Designing an antibody Fv against a helix-turn-helix transcriptional regulator

The target, a helix-turn-helix transcriptional regulator: MVFDLMELKLQRVKNGYTQKDMGKLLEISPSTYNKKENGETKISIEEFANIIDIFGLKDANIFFKQSVDKKQQKKGEI

The starting Fv, numbered sequentially along each of VH and VL: VH: EVQLQQSGPELVKPGASVKMSCKASGYEFSLYIMHWNKQSHGKSLEWIGYIQAINGNTGYNHKFKGKATLTVDKSSSTAYMDVRTLTSEDSAVYYCGRQIKSALDYWGQGTTLTVSS VL: DVLMTQTPLSLPVSLGDQASISCRSSQTLQLLPGIHLLEWYLQKPGQSPKLLIYKASKRFSGVPDRFSGSGSGTDFTLKISRVEAEDLGVYYCFQSYAYPYTFGGGTKLEIK

A model of the two together, with the target as the first chain:
Amino acid sequence: MVFDLMELKLQRVKNGYTQKDMGKLLEISPSTYNKKENGETKISIEEFANIIDIFGLKDANIFFKQSVDKKQQKKGEI
Amino acid sequence: EVQLQQSGPELVKPGASVKMSCKASGYEFSLYIMHWNKQSHGKSLEWIGYIQAINGNTGYNHKFKGKATLTVDKSSSTAYMDVRTLTSEDSAVYYCGRQIKSALDYWGQGTTLTVSS
Amino acid sequence: DVLMTQTPLSLPVSLGDQASISCRSSQTLQLLPGIHLLEWYLQKPGQSPKLLIYKASKRFSGVPDRFSGSGSGTDFTLKISRVEAEDLGVYYCFQSYAYPYTFGGGTKLEIK
């Protein structure tokens, strides 16, 4: 199971948030958010819970997929 | 300081509609989700729905679908709730509340709606 | 809909007592390991509700440390270690895990 950073970006863009907006909502700099969205630094469990909240979602599963060997990446918990 | 200022009390007749407002100040309105809650006299709270101020997306409690309509005006930092086809059961205090970290950290002072025959 | 059951409905206390309020949900409120989407609000007479506890156990800014939240899964507790007059009112638990979001029925904390 791998965190789907593309889904994170898709949700941000679909909802209309800039990376600066996400930084403000997560109480981090825009540069720090950019590194997380690009996979350069990790997203903590607390940050992930807050990201789900920002998008008004009730389900974390859309952000997890199985390995790309012709399967969707999915993670049902953490 | 974060403030949510709600419109004044409403006294209306059954069958009418009312549109109440919740004006936000002290924060960037467009970034946050706004919720609406109903409290009938002497009773617990009921969640009505939410609106994402940035894009206008809404979600409703099934009990209020078709009864309440949520909108926002980003230019005035104001959220609105329209309640239609009023009956005495709609008499309540209605609260707006800002969402952060899954919670409603600031609430408006409430709008009292009285529907009288 | 997630049913939220609070007990007791009324909790008479003397000032300085410890108070304990229970909230049980009809399904788990765990979003992620250690993250439970359960909040506690206090509504004083004539006022709007105010946030006390979020994510089951985190105190909101400015809330005294005599308030503590605990629990997991479906069972949650709010404790007040030493009740003061400003703590009187109706306490509500609230789940923000599943739509529609739902409140408990309330617990009135009042003086004996």
């Amino acid at each position: 199971m791998v965190f789907d950073l593309m889904e994170l970006k898709l949700q941000r863009v679909k909802n209309g948030y800039t990376q600066k907006d996400m930084g403000k909502l997560l109480e981090i700099s825009p540069s720090t958010y950019n590194k997380k969205e690009n996979g350069e630094t990790k997203i903590s469990i607390e940050e992930f819970a807050n990201i789900i909240d920002i998008f008004g979602l009730k389900d974390a599963n859309i952000f997890f997929k199985q390995s790309v060997d012709k399967k969707q990446q999915k993670k049902g918990e953490i | 300081e974060v403030q949510l200022q709600q419109s004044g009390p409403e006294l209306v007749k059954p069958g009418a509609s009312v549109k109440m407002s919740c004006k936000a100040s002290g924060y960037e309105f467009s970034l946050y989700i706004m919720h609406w809650n109903k409290q009938s006299h002497g009773k617990s709270l009921e969640w009505i729905g939410y609106i994402q101020a940035i894009n206008g997306n809404t979600g409703y409690n099934h009990k209020f679908k078709g009864k309440a309509t949520l909108t926002v005006d980003k230019s005035s930092s104001t959220a609105y709730m329209d309640v239609r086809t009023l009956t005495s059961e709609d008499s309540a205090v209605y609260y707006c509340g800002r969402q952060i970290k899954s919670a409603l950290d600031y609430w408006g002072q409430g709008t009292t709606l009285t529907v009288s025959s | 809909d997630v049913l939220m059951t609070q007990t007791p409905l009324s909790l008479p206390v003397s000032l300085g007592d410890q108070a304990s309020i229970s909230c049980r949900s009809s399904q788990t409120l765990q979003l992620l390991p250690g993250i439970h989407l359960l909040e506690w609000y206090l509504q004083k007479p004539g006022q709007s509700p105010k946030l006390l506890i979020y994510k089951a156990s985190k105190r909101f800014s400015g809330v005294p440390d005599r308030f503590s939240g605990s629990g997991s899964g479906t069972d949650f507790t709010l404790k007040i270690s030493r009740v003061e007059a400003e703590d009187l009112g109706v306490y509500y638990c609230f789940q923000s895990y599943a739509y529609p979001y739902t409140f408990g029925g309330g617990t009135k904390l009042e003086i004996k």

All structures here are modeled, so every effect on binding is a prediction rather than a measurement.

1. Problem: VH Q52 hydrogen-bonds to target N15 and the F55 backbone, while VL Y97 grazes target K58. What happens with Q to L at VH position 52 and Y to D at VL position 97? Solution: The design ranks far lower than the start. It has no reliable pose, so its contacts are unknown. Leucine cannot make glutamine's side-chain hydrogen bonds, a plausible cost, but either mutation could be responsible.

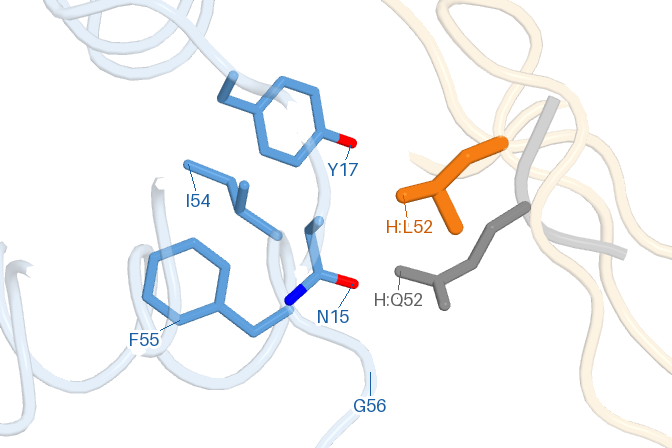
Q to L at VH position 52 near target N15, Y17 and F55, with the old side chain gray, the new one orange and target residues blue. The close-ups each come from a single predicted structure, whose polar contacts are dashed; the text counts only contacts that most of the models share.

2. Problem: VH L31 rests against target Y17, D21, K24 and L25, and VH S102 hydrogen-bonds to target D53. How do L to H at VH position 31 and S to L at VH position 102 fare? Solution: The pair makes a much poorer predicted binder, which the model cannot place with confidence. Histidine may suit the nonpolar packing less well, and leucine offers target D53 no hydroxyl.

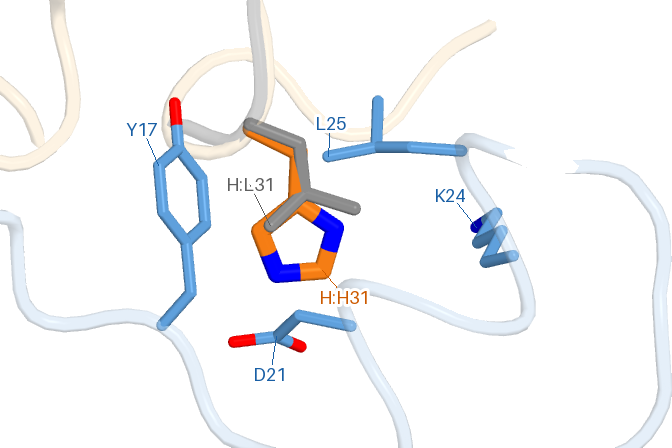
L to H at VH position 31, overlaid on the starting pose beside target Y17, D21, K24 and L25.

3. Problem: What about L to F at VH position 31, against the same target patch, with Y to A at VL position 97, beside target K58? Solution: By the model, binding is far less likely. VH F31 keeps a backbone hydrogen bond to target Y17 but stops packing against it, and VH E28 loses its salt bridge to target K24. VL A97 still grazes target K58. The bulky ring may disturb the fit of CDR-H1, though its effect is not isolated.

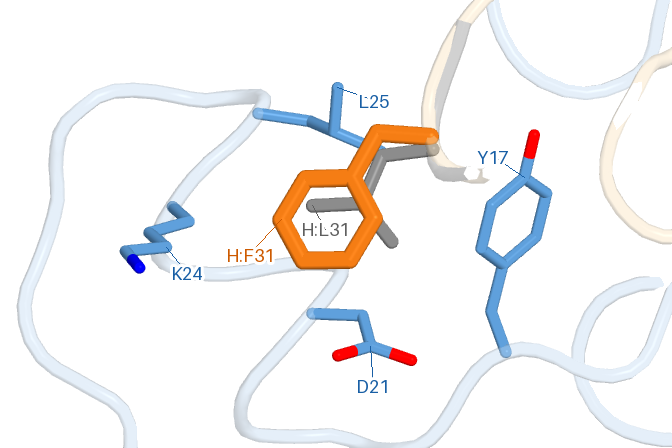
L to F at VH position 31, with target Y17, D21, K24 and L25.

4. Problem: VH I100, in CDR-H3, only brushes target D53. What does I to H at position 100 do? Solution: It ranks higher and becomes the current lead. Histidine lightly touches target L25, E27 and D53, while VH N55 and VH S102 lose hydrogen bonds to target N15 and D53, respectively. A polar ring may suit these acidic surroundings, but the contacts do not clearly explain the gain.

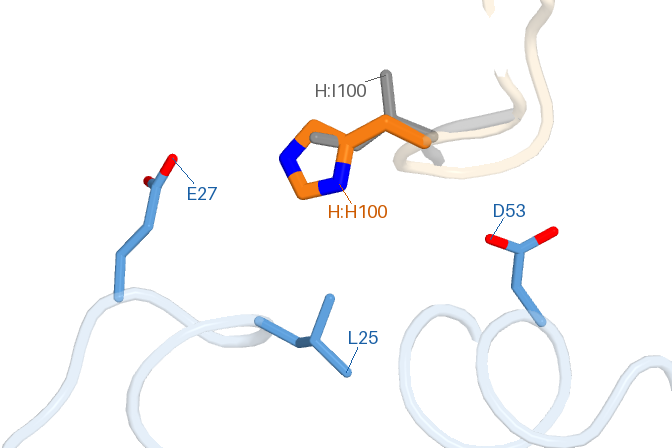
I to H at VH position 100, with target L25, E27 and D53.

5. Problem: VH Q52 bonds to target N15 and the F55 backbone. Does Q to K at position 52 change things? Solution: The ranking is about level, and the current lead stays. Lysine keeps those hydrogen bonds, suggesting that another long donor can serve here. Nearby, VH L31 stops packing against target K24, and VH N55 loses its bond to the target N15 backbone.

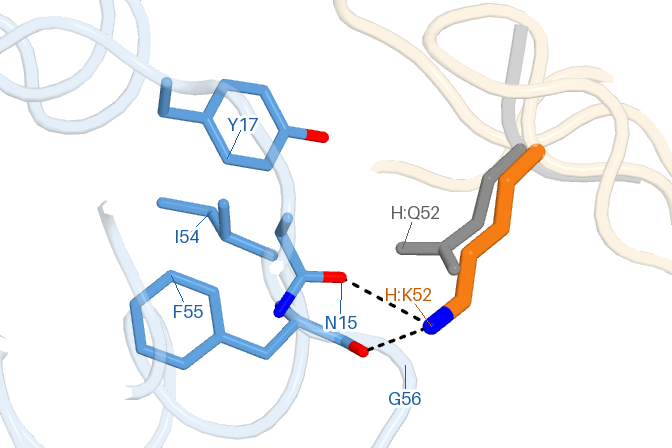
Q to K at VH position 52, with target N15, Y17 and F55.

6. Problem: VH L31 sits on the target patch around Y17 and L25, while VL K55 forms a salt bridge with target E46 and a hydrogen bond with N50. What follows from L to Y at VH position 31 and K to S at VL position 55? Solution: Together they are predicted to destabilize the complex greatly. Tyrosine gains a hydrogen bond to target D21 but gives up packing on Y17, and serine makes no lasting contact. The salt bridge from VH E28 to target K24 also goes, so lost charge pairing on each chain probably contributes.

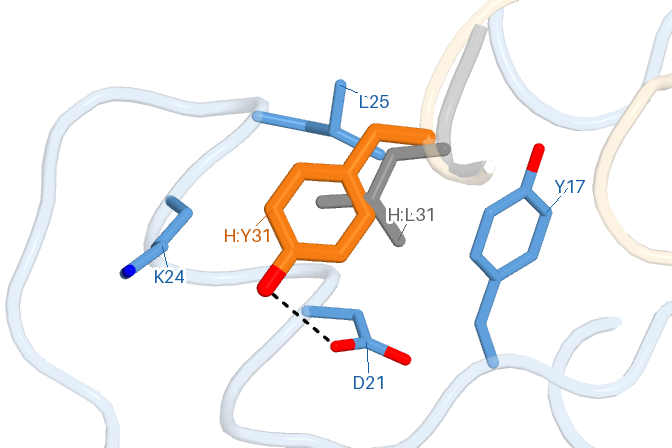
L to Y at VH position 31, with target Y17, D21, K24 and L25.

7. Problem: VH H100 lightly touches target L25, E27 and D53. How does H to Y at position 100 compare? Solution: Predicted binding is essentially unchanged, so histidine stays. Tyrosine hydrogen-bonds to target E27 and the L25 backbone, and the VL S96 backbone bonds to target K58. These bonds may only repay the cost of taking polar groups out of water.

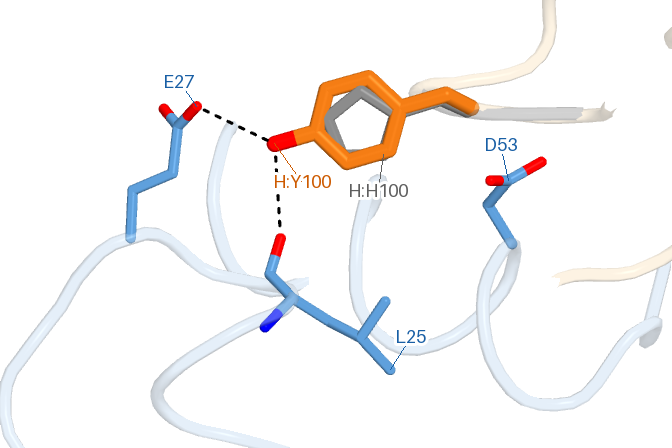
H to Y at VH position 100, with target L25, E27 and D53.

8. Problem: VH Q99 packs against target D53 and bonds to its side chain and backbone, while VH K101 forms a salt bridge with target E27. What comes of Q to N at VH position 99 with K to R at VH position 101? Solution: This is a better predicted binder, and both mutations join the current lead. Asparagine keeps only the bond to the target D53 side chain. Arginine retains lysine's salt bridge and its backbone bond to target D53, and adds packing against E27. Its broad guanidinium group may fit that carboxylate better, but neither mutation is tested alone.

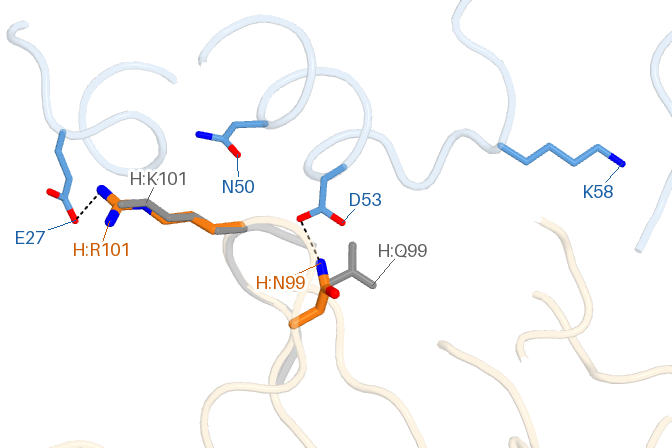
Q to N at VH position 99 and K to R at VH position 101, with target E27, N50, D53 and K58.

9. Problem: VL Y99 hydrogen-bonds to the target G56 backbone and lies against target K58. What is the effect of Y to A at position 99? Solution: The design ranks about the same, and the current lead keeps tyrosine. Alanine has no persistent contact, so the ring's interactions with this target loop appear dispensable.

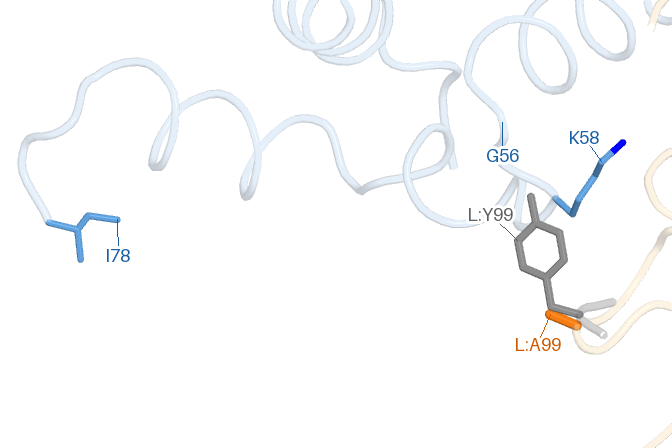
Y to A at VL position 99, with target G56, K58 and I78.

10. Problem: VH N55 bonds to the target N15 backbone, and VL L32 nestles against I45, F48 and A49 on a target helix. How do N to Y at VH position 55 and L to I at VL position 32 perform? Solution: The model finds this design less likely to bind. Tyrosine trades the hydrogen bond for packing on target N15 and G16, and isoleucine loses target A49. Either loss could matter, despite new bonds from VH Q52 to target Y17 and the target I54 backbone.

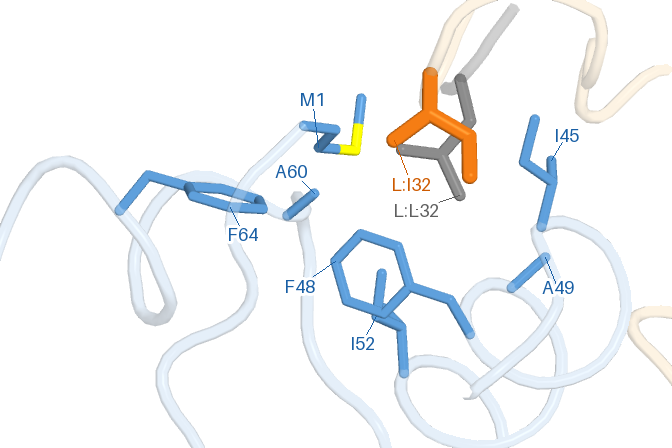
L to I at VL position 32, with target I45, F48, A49 and F64.

11. Problem: In CDR-L3, VL Y97 skims target K58 and VL Y101 has no stable contact. What do Y to H at VL position 97 and Y to L at VL position 101 bring? Solution: They are predicted to stabilize the complex, and both enter the current lead. Each new side chain only brushes target K58, but the VL S96 backbone now hydrogen-bonds to it. Smaller residues may let the loop settle, although that bond also appears in design 7 without a gain.

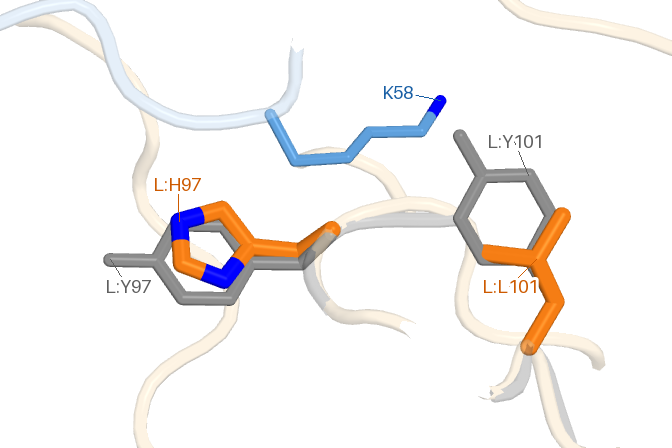
Y to H at VL position 97 and Y to L at VL position 101, with target K58.

12. Problem: VH I54 leans on target G16 and Y17, and the VH S102 backbone bonds to target D53. What happens with I to L at VH position 54 and S to P at VH position 102? Solution: The result ranks lower. Leucine preserves the packing, whereas proline touches target D53 without the hydrogen bond, and VH Q52 shifts partners. Proline's lack of a backbone NH is a likely cause, though the pairing leaves that open.

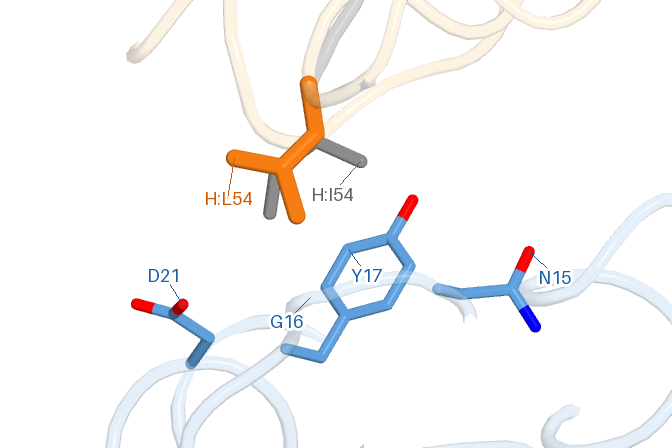
I to L at VH position 54, with target N15, G16, Y17 and D21.

13. Problem: VH I33 loosely borders target D53 through G56, and VL L101 brushes target K58. Do I to Y at VH position 33 and L to I at VL position 101 make a difference? Solution: The ranking hardly moves, and the current lead stands. Tyrosine bonds to the backbone of target I54 and G56, while isoleucine has no steady contact. Lost bonds from VH Q52 to target F55 and from VH R101 to target D53 may offset the gains.

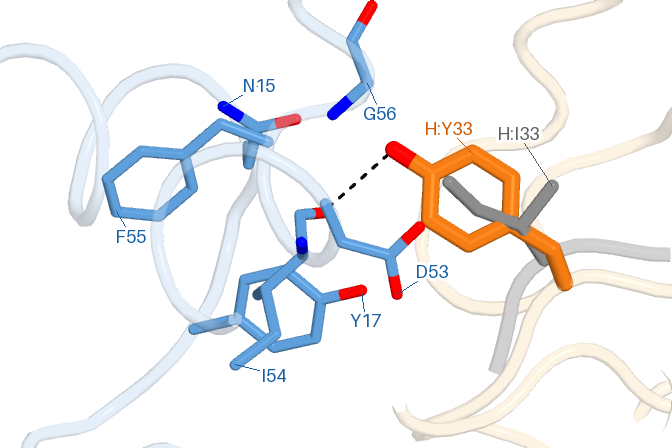
I to Y at VH position 33, with target D53, I54, F55 and G56.

14. Problem: VH I54 covers target G16 and Y17. What does I to G at position 54 do? Solution: Binding is about as likely by the model, and isoleucine is retained. Glycine loses the packing, while VH Q52 switches from target N15 and F55 to target Y17 and I54. The packing seems optional, or the rearrangement compensates for it.

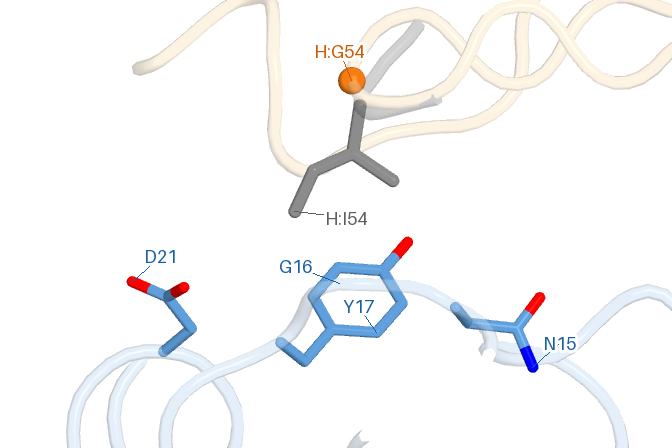
I to G at VH position 54, with target N15, G16, Y17 and D21.

15. Problem: Against the same target G16 and Y17, how does I to F at VH position 54 fare? Solution: It gives a poorer predicted binder. Phenylalanine packs only on target G16, and VH N55 loses its bond to the target N15 backbone. Since glycine is tolerated, awkward bulk is a likelier cause than lost packing.

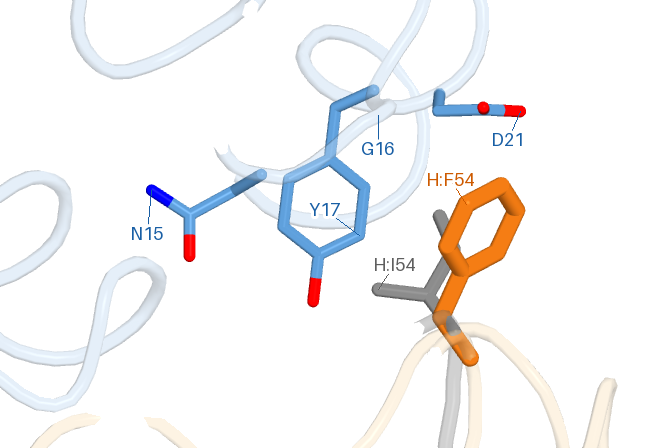
I to F at VH position 54, with target N15, G16, Y17 and D21.

Design 11 is the best overall and ranks far higher than the start. It carries VH N99, H100 and R101 with VL H97 and L101.

Its sequence: VH: EVQLQQSGPELVKPGASVKMSCKASGYEFSLYIMHWNKQSHGKSLEWIGYIQAINGNTGYNHKFKGKATLTVDKSSSTAYMDVRTLTSEDSAVYYCGRNHRSALDYWGQGTTLTVSS VL: DVLMTQTPLSLPVSLGDQASISCRSSQTLQLLPGIHLLEWYLQKPGQSPKLLIYKASKRFSGVPDRFSGSGSGTDFTLKISRVEAEDLGVYYCFQSHAYPLTFGGGTKLEIK

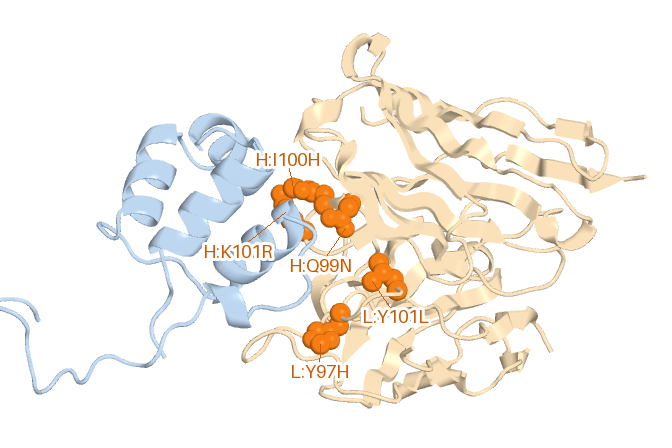
The final complex, with the target pale blue, the binder pale orange and side chains that differ from the start as orange spheres.

The predictions favor a polar CDR-H3 facing target E27 and D53: asparagine at VH 99, histidine or tyrosine at VH 100, arginine at VH 101 and a backbone free to hydrogen-bond at VH 102. They also favor the pair VL H97 and L101 near target K58. The best design keeps aliphatic packing from VH L31 around target Y17 and L25, and from VL L31, L32 and I35 around target A49. It retains hydrogen bonding from VH Q52 (where lysine also serves) and VH N55 to target N15, plus salt bridges from VH E28 to target K24 and from VL K55 and VL K58 to target E46.

The predictions disfavor phenylalanine at VH 54. On the weaker evidence of paired mutations, they also argue against rings at VH 31 or 55, leucine at VH 52, leucine or proline at VH 102, isoleucine at VL 32, serine at VL 55 and aspartate or alanine at VL 97. Extra hydrogen bonds alone do not reliably make a better predicted binder.